# Designing a minibinder against a plant pentatricopeptide repeat protein

The target is a pentatricopeptide repeat-containing protein from Lamiales, possibly a single domain of it.

Target sequence: MTNRCKALMKQIICFSAENKSLSLKLAAWVKSTSPRRTDWLSVLKELERLNHPLYFEVAEHAFTEESFEANIRDYTKIIHCYSKENRLREAENALTAMKNRGFVCDQVTLTALIHMYSKAGNLKLRGRYI

Starting binder sequence: SNEELFMSILESLDKAADKSPELYEKFMRTLETYYGVKLAILDEAEEEEEEDEEEYERKMARVERKFAAAFKKFEAELAALQ

Computed backbone of the complex, before any changes:
Amino acid sequence: MTNRCKALMKQIICFSAENKSLSLKLAAWVKSTSPRRTDWLSVLKELERLNHPLYFEVAEHAFTEESFEANIRDYTKIIHCYSKENRLREAENALTAMKNRGFVCDQVTLTALIHMYSKAGNLKLRGRYI
Amino acid sequence: SNEELFMSILESLDKAADKSPELYEKFMRTLETYYGVKLAILDEAEEEEEEDEEEYERKMARVERKFAAAFKKFEAELAALQ
């Protein structure tokens, strides 16, 4: 992990919910370091390893950055993470964002959605459109 | 298309839930098994970012073919229940 990624990880770990939005800190870090895709992947991988509660806010910010260049595998990953937390609405929003980017829904993404809908209980499965 | 496959899986799961809880649970375990394999392939690719993209696609296509065969078997078993 590079020093600039280590510095951001320190800020995230020390972040207080009583402070201002993490997005301001992320924007400042982006401006000062001009991170590459690999920098984002490093930070996200570490947050996932730690099961850190701010993983989703950081991931969502990364998706807004052109330097991240989100691909279909990135969408699959975040949809899986939302599914693991039973966050159906957020997983569906990520799917919509994926389709708006012109990515074709692949079998990995579809399997993740089936798994998540199934865990959500007795929802009528056919009523859930992609 | 993948959307058509998705709707077919959902329809068959709904039918199995009504007709055979055992068959439903068997296929749900199959779904979870293949989902786990796909995630492992994804995690491996993330660790080897400089690795062959063709290798990733080949591994994923193999798993997708195996899943398709499992789904076809599930549909046949479901149809046999009348």

Every structure and every outcome here is computed, not measured: each effect rests on how a structure prediction model rates the interface.

## 1. Leucine in place of Ile9, aspartate in place of Glu64

The starting design is the first current lead. On its helix 1, Ile9 rests against the target's Ile114; on helix 3, Glu64 lies along the target's Gln107.

In our computational screen, this pair of substitutions is predicted to leave binding about unchanged, so the current lead stays. Leu9 keeps Ile114, while the shorter Asp64 nearly loses Gln107. Leucine and isoleucine are similar in size and greasiness, which probably explains why little changes at position 9.

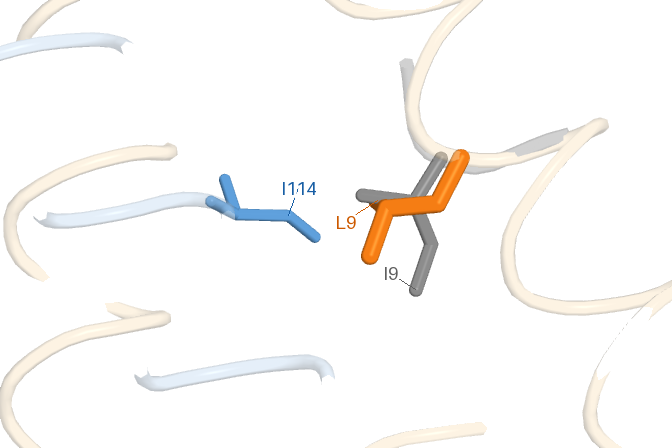
Leucine (orange) in place of the binder's Ile9 (gray), with the target's Ile114 in blue. Here and below, any dashes link polar atoms that lie close in one sampled model; the text counts only contacts that most of the models share.

## 2. Tyrosine in place of Met28, glutamate in place of Asp43

Both positions are on helix 2. Met28 touches the target's Ser118, and Asp43 forms a salt bridge with the target's Lys77.

Should this pair be adopted, the model expects the target to be held about equally tightly; the current lead stays. Tyr28 keeps Ser118 and adds contact and a hydrogen bond with His115, but Glu43 loses the salt bridge. A gain at one site may be offsetting a loss at the other, though the pair cannot show this.

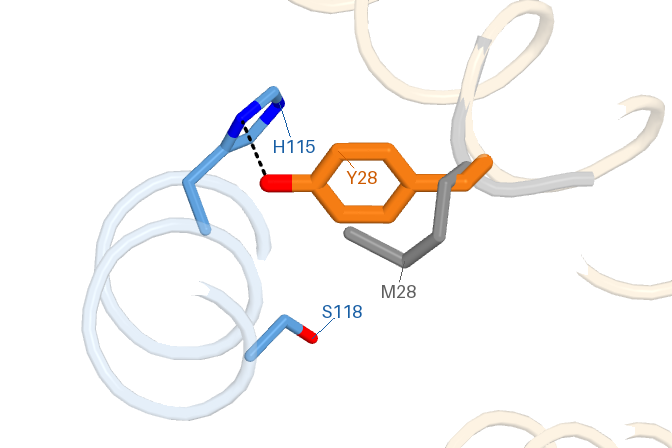
Tyrosine in place of the binder's Met28, with the target's His115 and Ser118.

## 3. Aspartate in place of Glu3, lysine in place of Tyr35

Glu3, near the start of helix 1, lies at the fringe of the target's Cys105, Leu110 and Ile130. Tyr35, on helix 2, hydrogen-bonds to the target's His80 and also touches Thr111, Ala112 and His115.

The double change seems to help, with a large predicted gain, and this candidate becomes the current lead. Lys35 now lies on Val108 and Thr111, and Asp3 only grazes Tyr129. Meanwhile, Phe6 on helix 1 leaves Ile114 for Cys105, Asp106 and Gln107. That new seat for an aromatic ring is a likely contributor, but neither substitution can be credited alone.

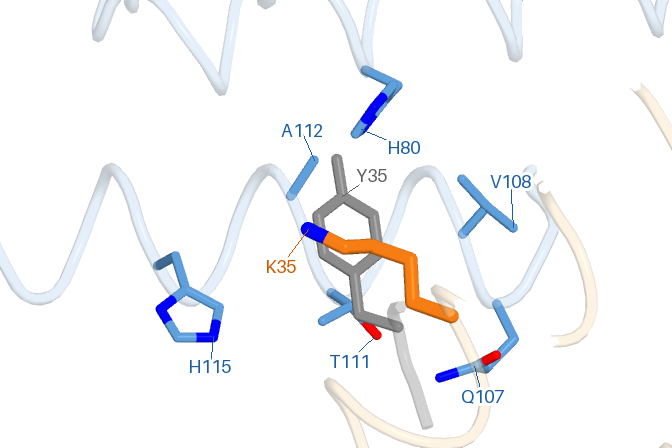
Lysine in place of the binder's Tyr35, with the target's His80, Gln107, Val108, Thr111, Ala112 and His115.

## 4. Proline in place of Lys35, phenylalanine in place of Leu42

Both sit on helix 2. Lys35 lies against the target's Val108 and Thr111, and Leu42 against Arg73 and Thr76.

In our computational screen, this pair is predicted to weaken binding greatly, and the current lead stays. Pro35 meets His80, Val108 and Ala112, while Phe42 keeps only Arg73. The whole binder shifts, returning Phe6 to Ile114. Proline disrupts helices, so it is the likelier culprit, though the two were not separated.

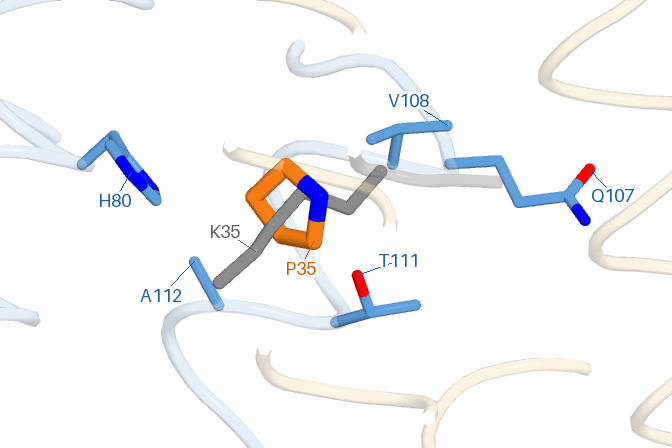
Proline in place of the binder's Lys35, with the target's His80, Gln107, Val108, Thr111 and Ala112.

## 5. Asparagine in place of Asp14, tryptophan in place of Tyr34

Asp14, on helix 1, touches the target's Lys124 and Leu125 and hydrogen-bonds to the backbone of Leu125 and Arg126. Tyr34, on helix 2, only brushes Gln107.

Should this pair be adopted, the target is expected to be held more weakly, so the current lead stays. Asn14 loses both hydrogen bonds and keeps only marginal contacts; Trp34 still just brushes Gln107. Asparagine lacks the negative charge that suits nearby Lys124 and Arg126, a probable part of the loss.

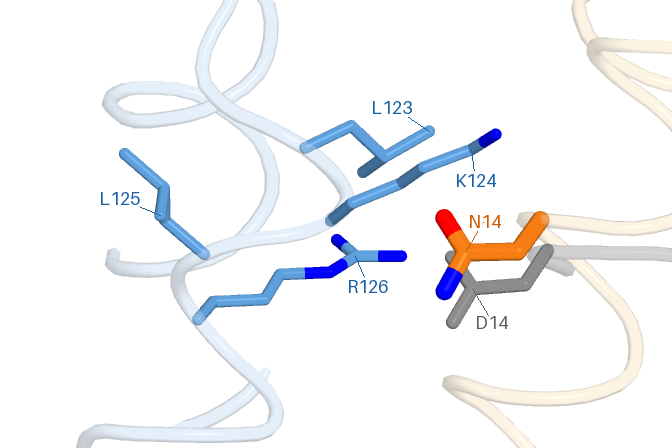
Asparagine in place of the binder's Asp14, with the target's Leu123, Lys124, Leu125 and Arg126.

## 6. Tryptophan in place of Met7

Met7, on helix 1, nestles against the target's Arg126, Tyr129 and Ile130.

The Met7 change seems to hurt, with a large predicted loss, and the current lead stays. Trp7 keeps only Tyr129. Nearby, Asp14 loses its hydrogen bond to the backbone of Arg126, and Asp18 loses its salt bridge with Lys124. With no other substitution involved, the loss belongs to this one; tryptophan is probably too bulky here.

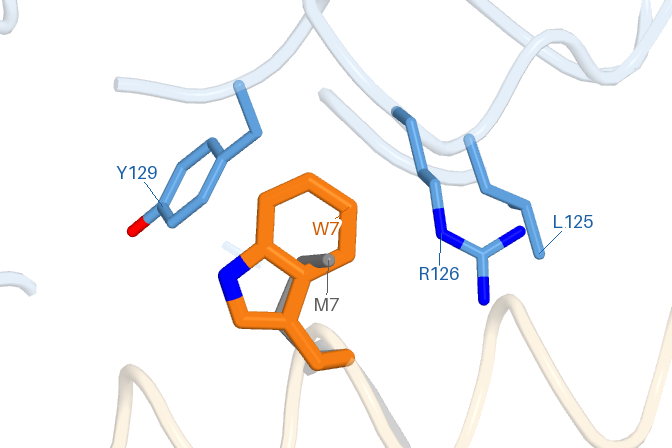
Tryptophan in place of the binder's Met7, the old binder laid onto the new pose, with the target's Leu125, Arg126 and Tyr129.

## 7. Leucine in place of Phe6, phenylalanine in place of Met28

Phe6, on helix 1, contacts the target's Cys105, Asp106, Gln107 and Leu110. Met28, on helix 2, contacts Ile114.

In our computational screen, this pair is predicted to weaken binding greatly; the current lead stays. The model no longer places the binder reliably, so no new contacts can be read. Leucine is smaller than phenylalanine and has no aromatic ring, which may leave the site at Phe6 poorly filled, but the other substitution could share the blame.

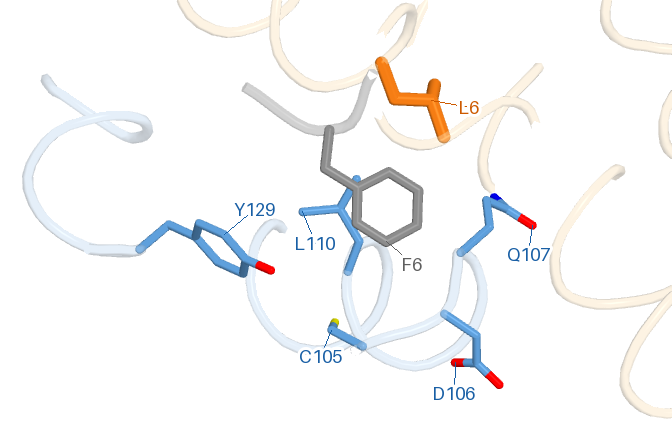
Leucine in place of the binder's Phe6, the variant laid onto the earlier design's pose, with the target's Cys105, Asp106, Gln107, Leu110 and Tyr129.

## 8. Glutamate in place of Asp3, serine in place of Tyr34

Asp3, on helix 1, grazes the target's Tyr129, and Tyr34, on helix 2, grazes Gln107.

Should this pair be adopted, the model expects the target to be held much more weakly, so the current lead stays. Glu3 now lies near Lys99, and Ser34 touches nothing. The pose shifts, and Phe6 trades Cys105, Asp106 and Gln107 for Ile114. Such slight direct contacts do not explain so large an effect.

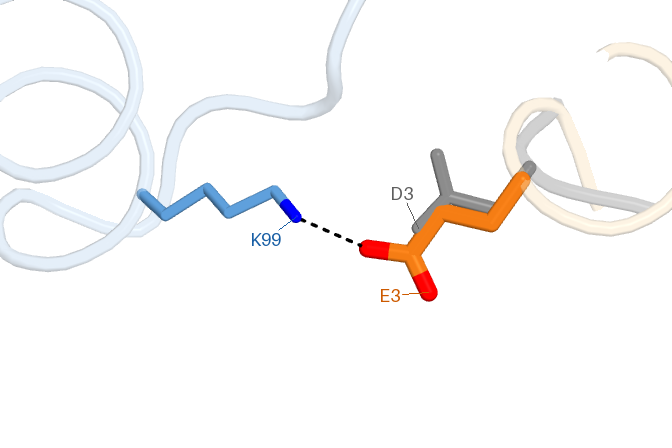
Glutamate in place of the binder's Asp3, the old binder laid onto the new pose, with the target's Lys99.

## 9. Tyrosine in place of Met28

Met28, on helix 2, rests on the target's Ile114. This substitution appeared earlier with another, on a different lead; here it stands alone.

The Met28 change seems to help, a plain predicted gain, and this candidate becomes the current lead. Tyr28 keeps Ile114 and adds contact and a hydrogen bond with His115, although Asp18 loses its salt bridge with Lys124. Tyrosine probably suits this spot because its ring can meet Ile114 while its hydroxyl serves a polar neighbor.

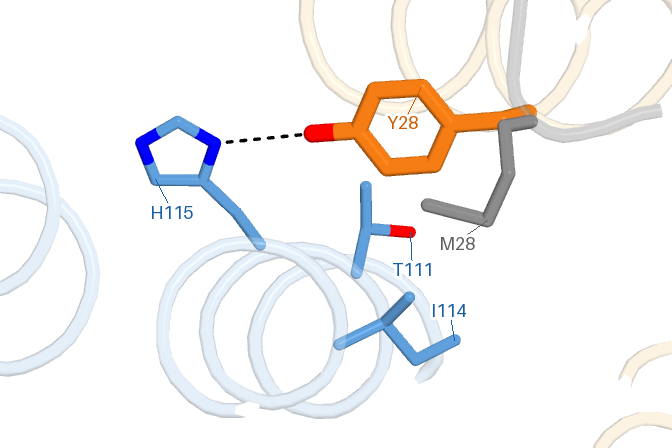
Tyrosine in place of the binder's Met28, with the target's Thr111, Ile114 and His115.

## 10. Phenylalanine in place of Glu11, aspartate in place of Glu49

Glu11, on helix 1, lies against the target's Arg126. Glu49, in a loop, touches nothing on the target.

In our computational screen, this pair is predicted to weaken binding, and the current lead stays. Phe11 still covers Arg126, and Asp49 remains free. Nearby, Leu13 loses Leu125, and Asp14 loses Lys124 and its hydrogen bond to the backbone of Leu125. Removing a negative charge beside Arg126 is a plausible cause.

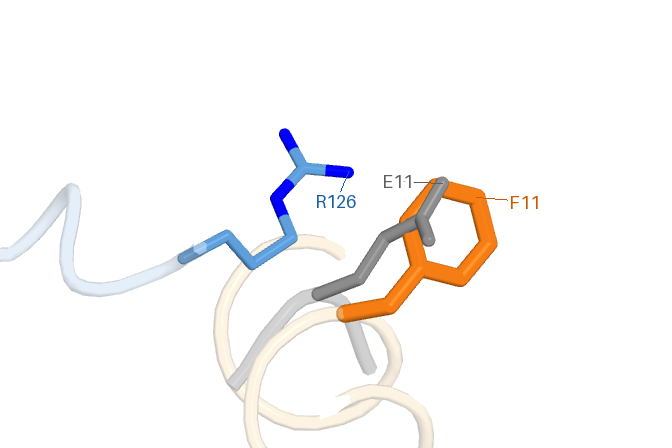
Phenylalanine in place of the binder's Glu11, with the target's Arg126.

## 11. Glutamate in place of Asp3, lysine in place of Leu39

Asp3, on helix 1, grazes the target's Tyr129. Leu39, on helix 2, sits against His80 and Val108.

Should this pair be adopted, the target is expected to be held much more weakly; the current lead stays. Glu3 touches nothing, and Lys39 has only fleeting contact with the target's Glu48 and His80. The pose shifts, and Phe6 again leaves Cys105, Asp106 and Gln107. A charged lysine is probably a poor replacement for greasy leucine beside Val108, but Glu3 may contribute too.

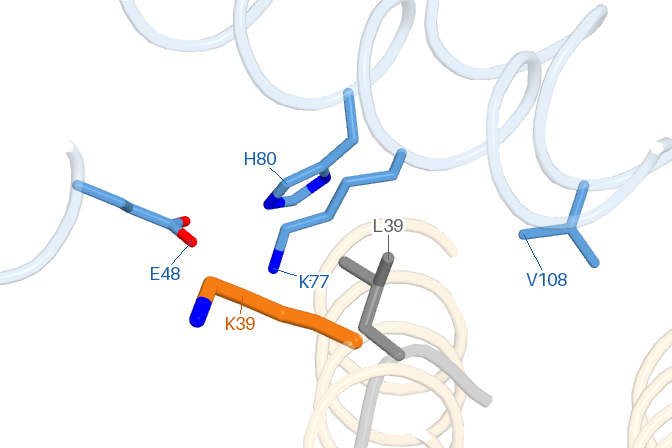
Lysine in place of the binder's Leu39, with the target's Glu48, Lys77, His80 and Val108.

## 12. Glutamine in place of Tyr24, leucine in place of Phe67

Tyr24, on helix 2, hydrogen-bonds to the target's Ser118. Phe67, on helix 3, covers Gln107.

The double change seems to hurt, with a large predicted loss, and the current lead stays. Gln24 touches nothing, while Leu67 keeps Gln107 and adds Val108. Elsewhere, Ile9 loses Leu110, Glu11 loses Arg126 and Leu31 loses Gln107. The missing bond to Ser118 may matter more than the change at position 67, where contact survives, but this is untested.

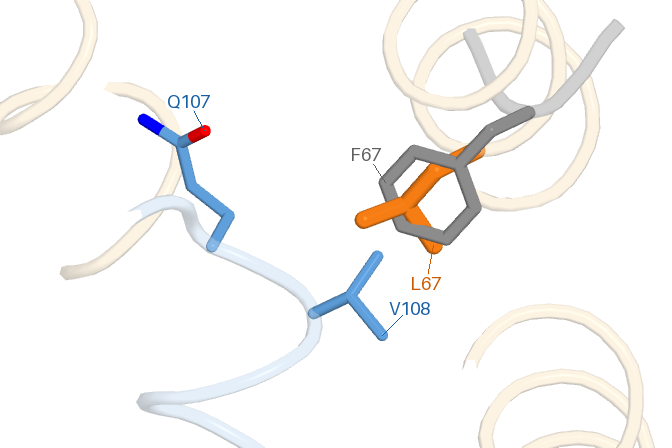
Leucine in place of the binder's Phe67, with the target's Gln107 and Val108.

## 13. Tyrosine in place of Phe6, tryptophan in place of Tyr56

Phe6, on helix 1, contacts the target's Cys105, Asp106, Gln107 and Leu110. Tyr56, on helix 3, lies on Arg73.

In our computational screen, this pair is predicted to weaken binding, so the current lead stays. Tyr6 keeps every contact and adds Tyr129 and a hydrogen bond to the backbone of Gln107. Trp56 stays on Arg73, while Glu46 loses its salt bridge with Lys77. The contacts do not clearly explain the decline.

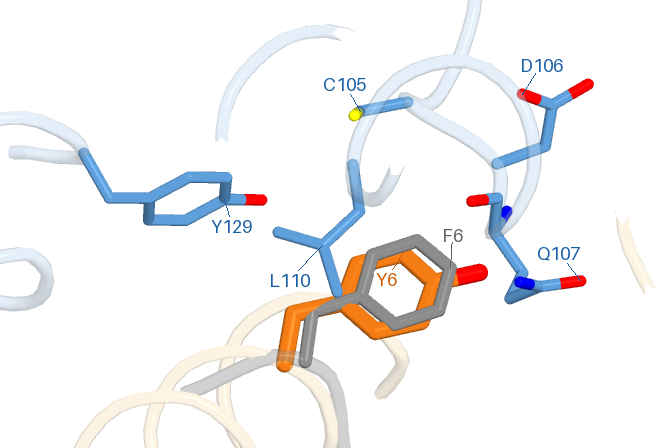
Tyrosine in place of the binder's Phe6, with the target's Cys105, Asp106, Gln107, Leu110 and Tyr129.

## 14. Lysine in place of Glu32, tryptophan in place of Tyr56

Glu32, on helix 2, touches the target's Thr111; Tyr56, on helix 3, again lies on Arg73.

Should this pair be adopted, the target is expected to be held more weakly, and the current lead stays. Lys32 scarcely reaches Thr111, Leu31 loses that residue too, and Glu46 again loses Lys77. Reversing the charge at position 32 may be unfavorable, but Trp56 is a shared suspect.

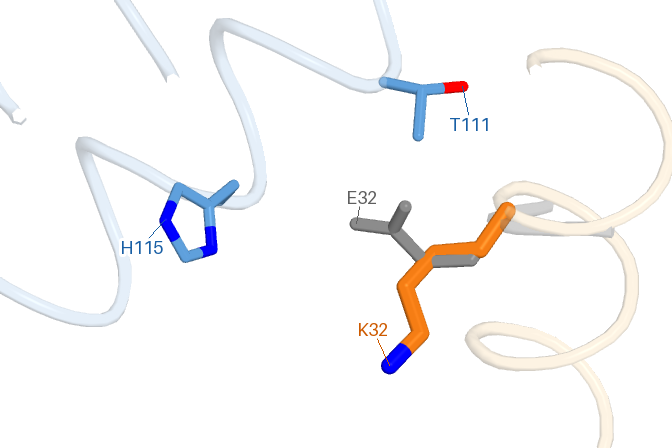
Lysine in place of the binder's Glu32, with the target's Thr111 and His115.

## 15. Leucine in place of Asp14, tryptophan in place of Glu53

Asp14, on helix 1, touches the target's Lys124 and Leu125 and hydrogen-bonds to the backbone of Leu125 and Arg126. Glu53, on helix 3, forms a salt bridge with Arg73.

The double change seems to hurt, a plain predicted loss; the current lead stays. Leu14 touches nothing, and Trp53 covers Arg73 without the salt bridge. Phe6 also loses Asp106 and Gln107. Both substitutions remove a negative charge near basic target residues, which probably costs affinity.

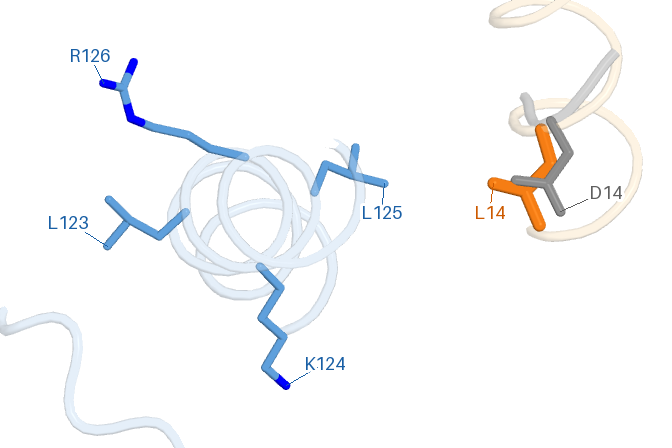
Leucine in place of the binder's Asp14, with the target's Leu123, Lys124, Leu125 and Arg126.

## 16. Tyrosine in place of Leu31

Leu31, on helix 2, touches the target's Gln107 and Thr111, and its backbone hydrogen-bonds to Gln107.

In our computational screen, this single substitution is predicted to weaken binding greatly, and the current lead stays. Tyr31 spreads over Val108, Thr111, Ala112 and His115, but the pose shifts and Phe6 leaves Cys105, Asp106 and Gln107. The larger side chain probably forces the helix to move, so more contact at one position does not pay.

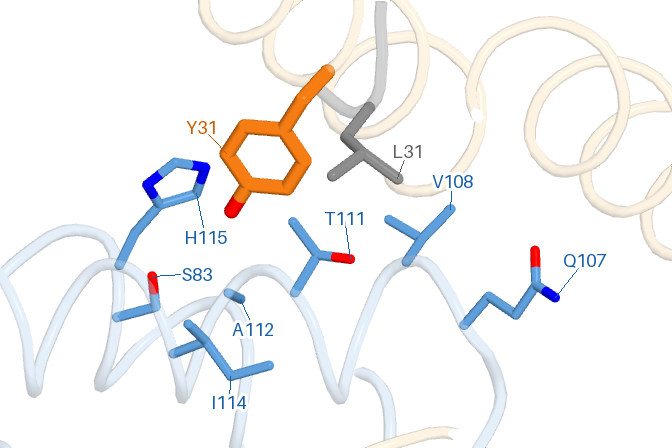
Tyrosine in place of the binder's Leu31, with the target's Ser83, Gln107, Val108, Thr111, Ala112, Ile114 and His115.

## 17. Asparagine in place of Glu46, glutamine in place of Ala68

Glu46, on helix 2, forms a salt bridge with the target's Lys77 but also lies close to the like-charged Asp74. Ala68, on helix 3, touches nothing.

Should this pair be adopted, the model expects the target to be held more tightly, a plain gain, and this candidate becomes the current lead. Asn46 meets Leu41, Gln68 stays free, and Asp18 regains its salt bridge with Lys124. Relief from repulsion by Asp74 may outweigh the lost salt bridge, though the pair was not split.

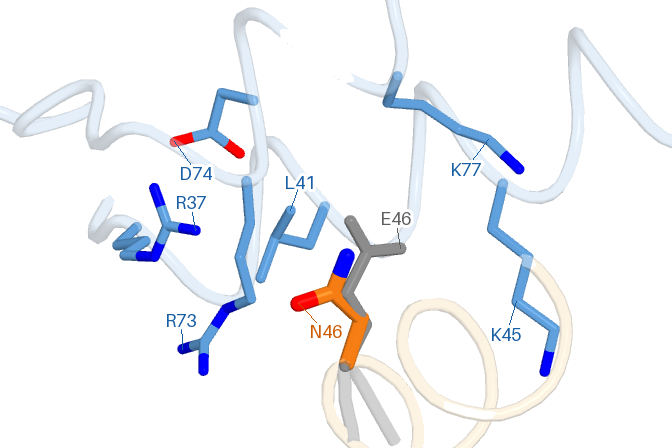
Asparagine in place of the binder's Glu46, with the target's Arg37, Leu41, Lys45, Arg73, Asp74 and Lys77.

## 18. Tryptophan in place of Phe6, asparagine in place of Lys35

Phe6, on helix 1, contacts the target's Cys105, Asp106, Gln107 and Leu110. Lys35, on helix 2, lies on Val108 and Thr111.

The double change seems to hurt, with a large predicted loss, and the current lead stays. Trp6 keeps Gln107 and Leu110 but loses Cys105 and Asp106; Asn35 keeps both its contacts. Leu31 loses its backbone hydrogen bond to Gln107. Tryptophan may be too large for the site at Phe6, but the share due to Asn35 is unknown.

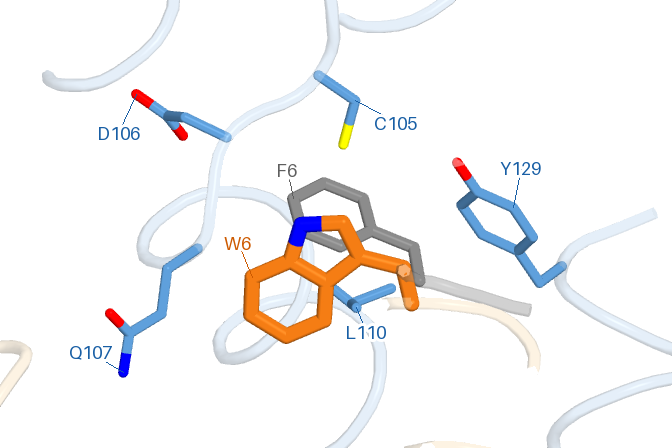
Tryptophan in place of the binder's Phe6, with the target's Cys105, Asp106, Gln107, Leu110 and Tyr129.

## The overall best

The best design is the candidate from section 17. It carries Asp3, Tyr28, Lys35, Asn46 and Gln68, and is predicted to bind far better than the starting design.

Final binder sequence: SNDELFMSILESLDKAADKSPELYEKFYRTLETYKGVKLAILDEANEEEEEDEEEYERKMARVERKFQAAFKKFEAELAALQ

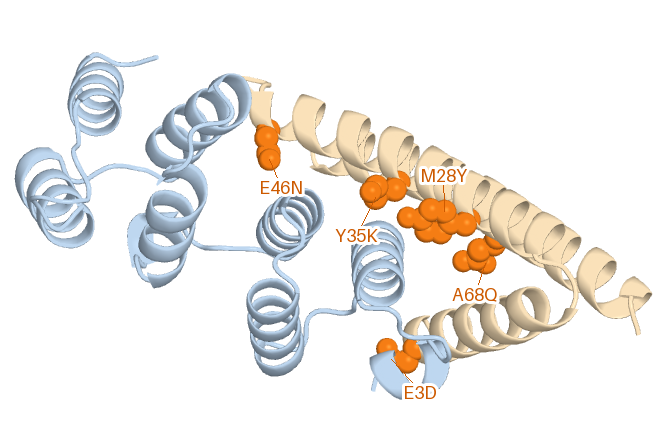
The whole final complex, target pale blue and binder pale orange, with the side chains that differ from the start as orange spheres.

## What this target wants from a binder

The predictions favor phenylalanine at position 6, set among the target's Cys105, Asp106, Gln107 and Leu110. Leucine, tyrosine and tryptophan there all come in weaker candidates, though always with a second substitution. Several of the largest predicted losses coincide with Phe6 leaving this site.

Around it, fit matters. Met7 and Leu31 are best left alone: tryptophan and tyrosine, respectively, are each predicted to be harmful on their own. Tyrosine at position 28 is the clearest single gain, meeting Ile114 and, in some models, His115. Leu39 probably needs to stay greasy.

The target's basic residues favor acids opposite them: Asp14 and Asp18 near Lys124, Glu11 by Arg126, Asp43 by Lys77 and Glu53 by Arg73. Evidence is strongest for Asp14, where asparagine and leucine both accompany weaker predicted binding. Acid is not welcome everywhere, since position 46, near Asp74, seems better neutral.

Lysine at position 35 and aspartate at position 3 arrive together, so their shares are unknown, but candidates that replace either are predicted to be much weaker. Avoid proline within helix 2, oversized side chains in filled sites, and the loss of acids that face basic residues.